Substitutions in a minibinder against a DPANN group Toprim domain-containing protein

The target is a Toprim domain-containing protein from the DPANN group.

Target sequence: MDKKIFDEVYRMNEKQLQLLEWVGKLKNTDKLIVVEGVKDKRALEKFGIEDIITLKKAIYKTAEDIAKQEKDCIILTDLDREGKKLYKELSTKLQDLGVKVDKSFREFLFRKTKLRQIEGLRKYLEKL

Starting binder sequence: QQELEGLTEEERERIFQDIRRMLRALQAEGRRMRRQGEMSEEVAEIMERAAQEMRALLMELLQQ

Nothing here is measured: all structures and outcomes are computed predictions.

The first trial puts serine in place of Arg20, in helix 2 of the binder, where the arginine lies against target Glu21 and forms a salt bridge with it. If this substitution is made, binding is predicted to be poorer than for the starting design, which remains the baseline. Serine only grazes target Leu17 and Glu21, and binder Arg24 also loses its salt bridge to target Glu14. Binder Phe16 and Gln27 pick up contacts, but these apparently do not make up for the lost charge pairing.

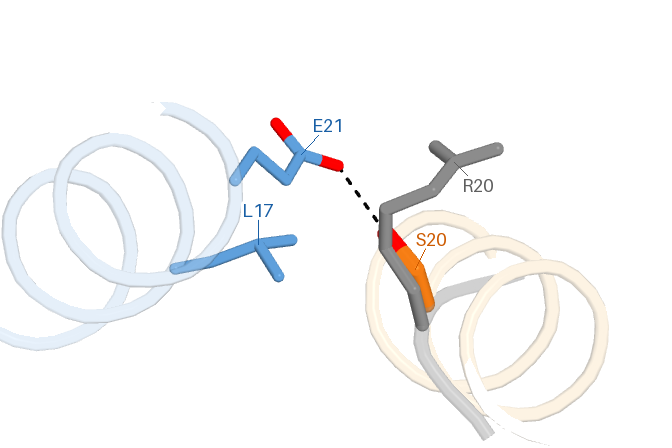
Serine in place of binder Arg20 beside target Leu17 and Glu21, with the old side chain in gray, the new one in orange and target residues in blue. Here and below, any dashes link polar atoms that lie close in one sampled model; the text follows the consensus of the predictions, so the two can differ.

The second trial puts glutamate in place of binder Arg31, a helix 2 residue that rests on target Tyr10 and hydrogen bonds to it. The predicted outcome for engagement of the target is essentially no change, and the baseline keeps arginine. Glutamate hardly reaches Tyr10, and binder Arg34 loses its packing against target Lys3, which suggests that neither contact contributes much here.

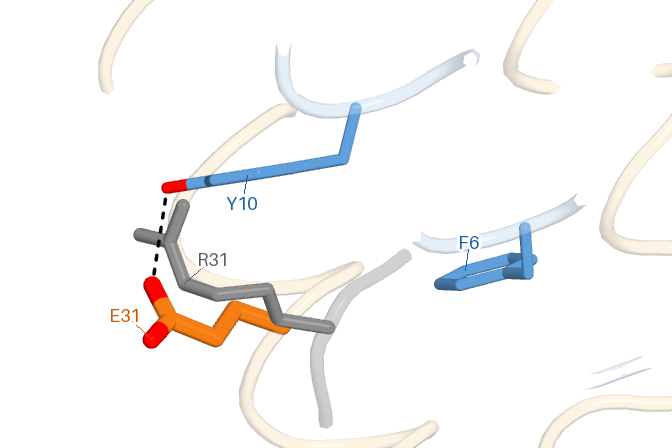
Glutamate in place of binder Arg31, with target Phe6 and Tyr10.

In the third trial, glutamine goes in place of binder Leu61, which sits in helix 3 and only brushes target Lys27. The variant is predicted to be strongly affinity-lowering and is dropped. It cannot be placed on the target with confidence. So slight an original contact does not explain the loss, though the leucine may help hold the binder's own helices together.

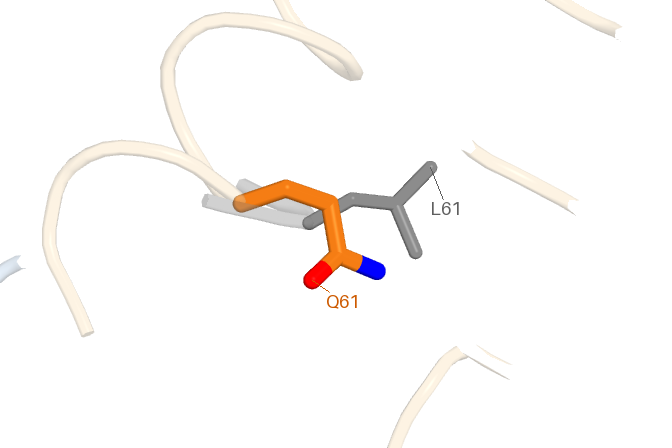
Glutamine in place of binder Leu61, overlaid on the baseline's pose, with no target residue near enough to draw.

The fourth trial has tyrosine in place of binder Leu62, whose side chain reaches from helix 3 to target Leu20 and Val23. The prediction is a far worse binder, so leucine stays. No reliable bound arrangement emerges. A plausible reading is that the large, rigid ring and its hydroxyl fit poorly on an aliphatic patch that matches the shape of leucine.

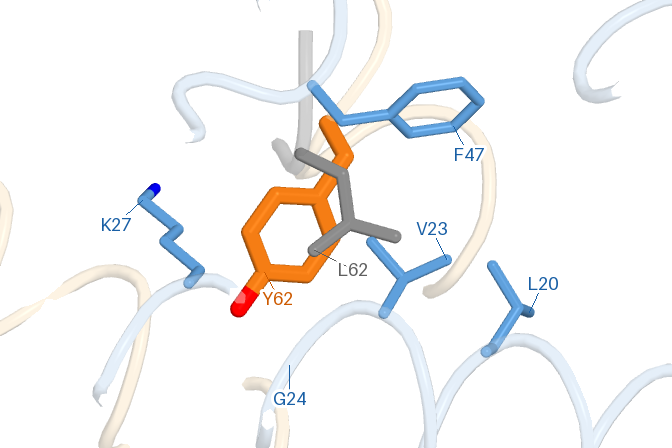
Tyrosine in place of binder Leu62, with target Leu20, Val23, Gly24, Lys27 and Phe47.

The fifth trial puts arginine in place of binder Leu61, the residue that lightly touches target Lys27. With this substitution, modelled binding is much weaker than for the baseline, which is kept. The variant's position on the target is uncertain. Repulsion from Lys27 could play a part, but neutral glutamine also fares badly, so the loss of a hydrophobic side chain is the likelier shared cause.

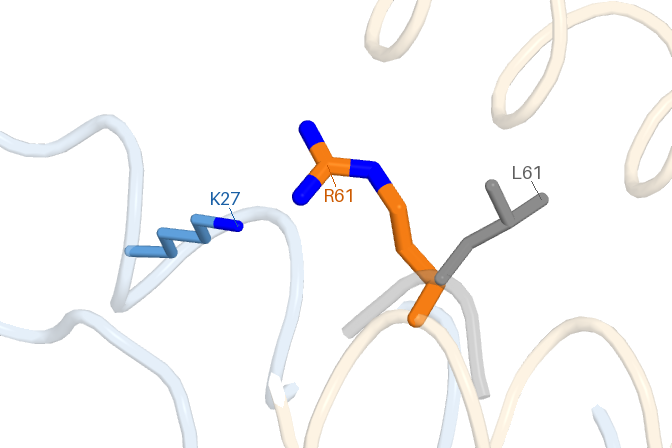
Arginine in place of binder Leu61, overlaid on the baseline's pose near target Lys27.

The sixth trial places tryptophan where binder Met59 sits in helix 3, nestled against target Leu20, Phe47 and Leu125. Against the target, this variant is expected to perform far worse than the baseline, and it is set aside. There is no dependable complex from which to read new contacts. Methionine is slim and flexible, and the bulky indole probably cannot fit among the same hydrophobic side chains.

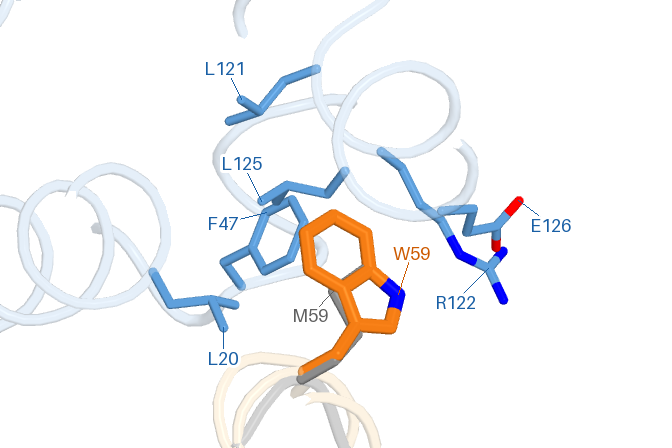
Tryptophan in place of binder Met59, overlaid on the baseline's pose among target Leu20, Phe47, Leu121, Arg122, Leu125 and Glu126.

The seventh trial puts valine in place of binder Leu62, the partner of target Leu20 and Val23. If this substitution is made, binding is predicted to be far poorer, and the baseline stands. How the variant would sit on the target is unresolved. Valine is hydrophobic but shorter than leucine and less comfortable in a helix. Together with the tyrosine result, this suggests that the site is selective for size and shape.

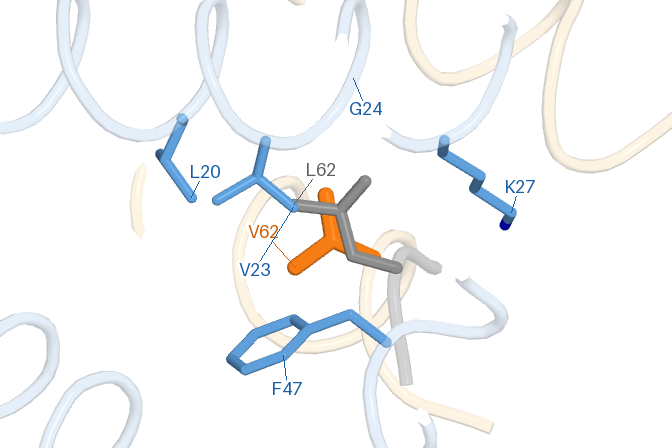
Valine in place of binder Leu62, with target Leu20, Val23, Gly24, Lys27 and Phe47.

In the eighth trial, leucine goes in place of Gln63, in the binder's C-terminal loop. The glutamine leans on target Phe47 and hydrogen bonds to target Arg122. The computed outcome for engagement of the target is an improvement, and the variant becomes the baseline. Leucine gives up the hydrogen bond and packs against target Lys46, Phe47 and Arg122. Covering the aromatic ring and the hydrocarbon stems of the basic residues is probably worth more than a polar contact for which water competes.

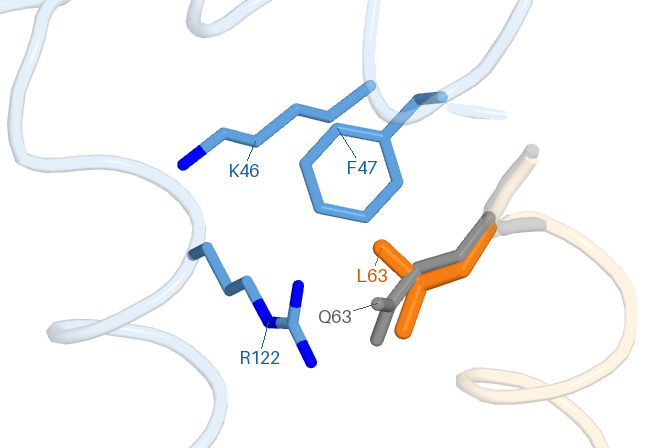
Leucine in place of binder Gln63, with target Lys46, Phe47 and Arg122.

The ninth trial has lysine in place of binder Arg34, in helix 2. In the current baseline, this arginine hydrogen bonds to the backbone of target Met1 and lies against target Phe6. The variant is predicted to be affinity-preserving and is not carried forward. Lysine keeps the Phe6 contact and exchanges the hydrogen bond for a salt bridge with target Asp7, while binder Gln27 loses a hydrogen bond to the backbone of target Asn13. The gain and losses seem to cancel.

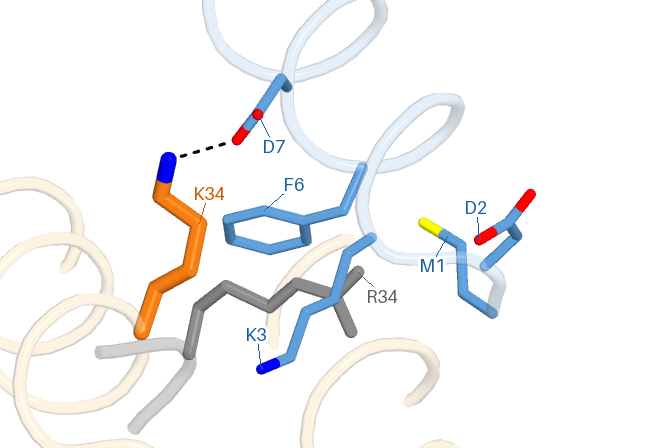
Lysine in place of binder Arg34, with target Met1, Asp2, Lys3, Phe6 and Asp7.

The tenth trial puts isoleucine in place of binder Leu58, which meets target Leu20 from helix 3. The prediction is a worse binder, so the baseline retains leucine. Isoleucine still reaches Leu20, and binder Phe16 gains a contact with target Gly24, but binder Met59 no longer packs against Leu20. Branching next to the backbone may shift the helix enough to loosen this hydrophobic cluster.

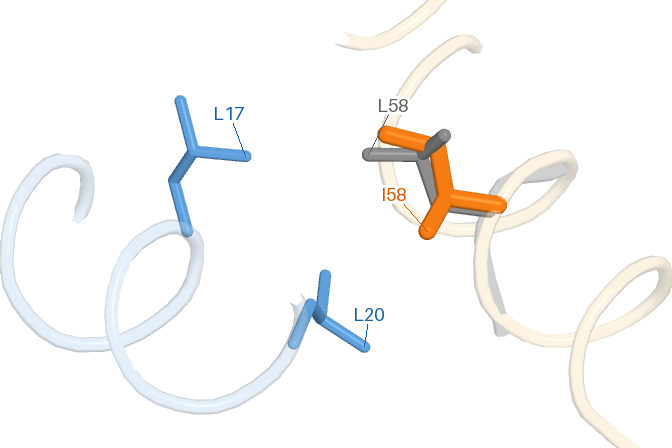
Isoleucine in place of binder Leu58, with target Leu17 and Leu20.

In the eleventh trial, glutamate goes in place of binder Met39, which touches target Phe6 from the loop between helices 2 and 3. With this substitution, modelled binding is about the same as for the baseline, which is unchanged. Glutamate still lies against Phe6. Binder Ala44 switches from target Met1 to Phe6, binder Arg34 gains contact with target Tyr10, and binder Gln27 loses its hydrogen bond to the backbone of target Asn13. This end of the interface appears able to rearrange at little cost.

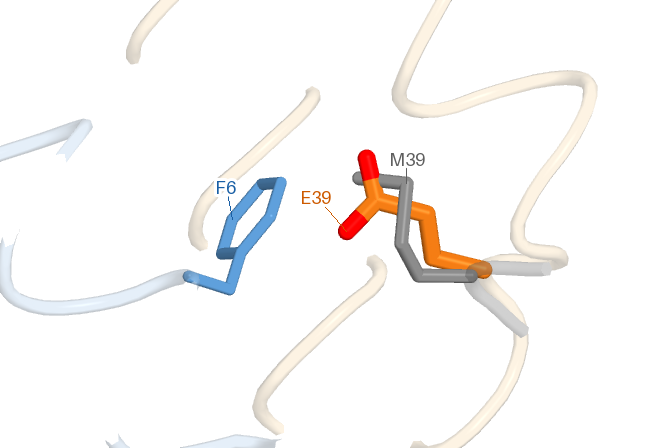
Glutamate in place of binder Met39, with target Phe6.

The twelfth trial puts methionine in place of binder Arg24. This helix 2 arginine forms salt bridges with target Glu14 and Glu21 and rests on target Leu17. Against the target, the variant is expected to perform far worse than the baseline, and it is discarded. It has no trustworthy placement on the target. Methionine could mimic the arginine's nonpolar stem but not its charge, so the pairing with the glutamates is probably what matters.

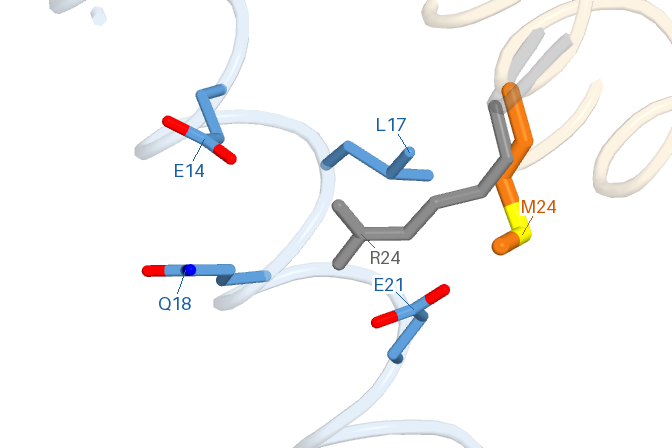
Methionine in place of binder Arg24, with target Glu14, Leu17, Gln18 and Glu21.

The thirteenth trial has aspartate in place of binder Glu41, a helix 3 residue that touches target Met1. If this substitution is made, predicted binding is comparable, and glutamate is retained. The shorter acid hydrogen bonds to the backbone of Met1 instead of packing against the residue, apparently an even trade at the tip of the target chain.

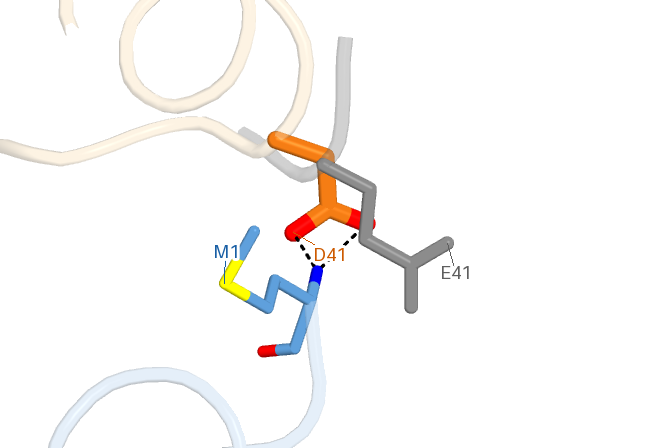
Aspartate in place of binder Glu41, with target Met1.

The fourteenth trial puts phenylalanine in place of binder Arg34, which contacts target Phe6 and hydrogen bonds to the backbone of target Met1. The predicted outcome for engagement of the target is an improvement, and Phe34 joins Leu63 in the baseline. The ring packs against target Met1, Lys3 and Phe6, while binder Met39, Glu41 and Arg55 lose packing with target Phe6, Met1 and Asn13, respectively. Since lysine here makes little difference, a broad nonpolar face seems to suit this spot better than either flexible, charged side chain.

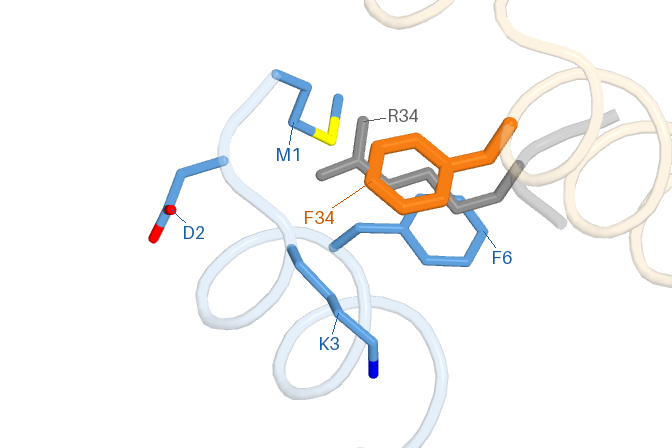
Phenylalanine in place of binder Arg34, with target Met1, Asp2, Lys3 and Phe6.

In the fifteenth trial, leucine goes in place of binder Arg55, in helix 3. The arginine hydrogen bonds to target Asn13 and Gln16 and lies along target Gln16 and Leu20. The variant is predicted to be affinity-enhancing and becomes the baseline. Leucine settles against target Asn13, Gln16 and Leu17, and binder Gln52 now hydrogen bonds to Asn13. Binder Gln27 also gains contact with target Tyr10, and binder Arg12 is no longer close to the like charge of target Lys27. The gain may come from compact nonpolar packing while a neighbor takes over the polar role, perhaps helped by reduced repulsion.

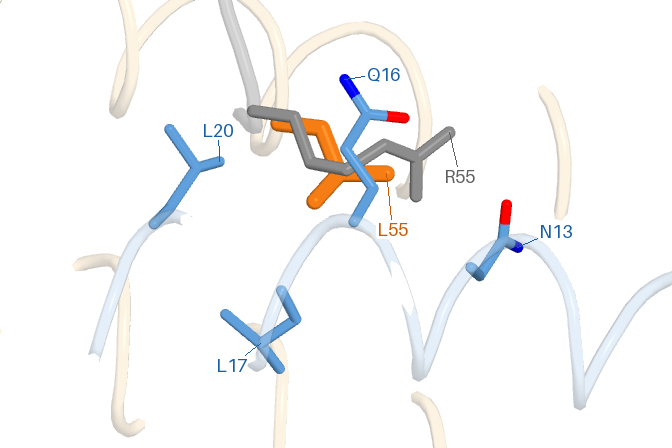
Leucine in place of binder Arg55, with target Asn13, Gln16, Leu17 and Leu20.

The sixteenth trial puts aspartate in place of binder Glu13, which hydrogen bonds from helix 2 to target Asn28. The prediction is no appreciable change in binding, and the baseline keeps glutamate. Aspartate also hydrogen bonds to Asn28, so either length of acid appears to serve.

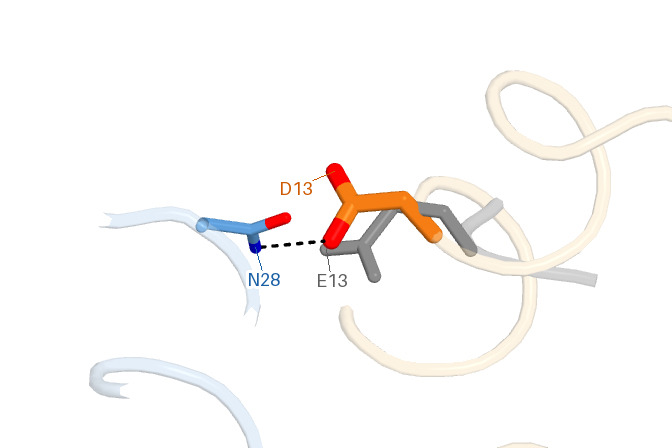
Aspartate in place of binder Glu13, with target Asn28.

The best design overall carries phenylalanine in place of Arg34, leucine in place of Arg55 and leucine in place of Gln63. It is predicted to bind far better than the starting design, and its interface is modelled with confidence.

Final binder sequence: QQELEGLTEEERERIFQDIRRMLRALQAEGRRMFRQGEMSEEVAEIMERAAQEMLALLMELLLQ

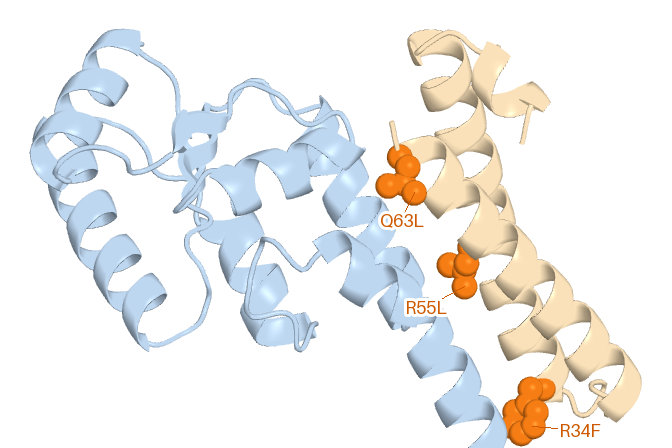
The whole final complex, with the target in pale blue, the binder in pale orange and the side chains that differ from the start as orange spheres.

Against this target, the predictions favor a closely fitted hydrophobic face on binder helix 3 and the loop after it. Binder Leu58, Met59 and Leu62 cover the patch formed by target Leu20, Val23, Phe47 and Leu125, and leucines at binder positions 55 and 63 extend that face at either end. On helix 2, they favor arginines at positions 20 and 24 opposite the acidic patch of target Glu14 and Glu21, and an aromatic ring at position 34 against target Met1, Lys3 and Phe6. Binder positions 13, 31, 39 and 41 tolerate the substitutions tried.

The predictions disfavor removing the positive charge at binder position 20 or 24, putting large aromatic side chains at 59 or 62, and replacing leucine with a beta-branched residue at 58 or 62. They also disfavor polar or charged replacements for binder Leu61, even though it scarcely meets the target.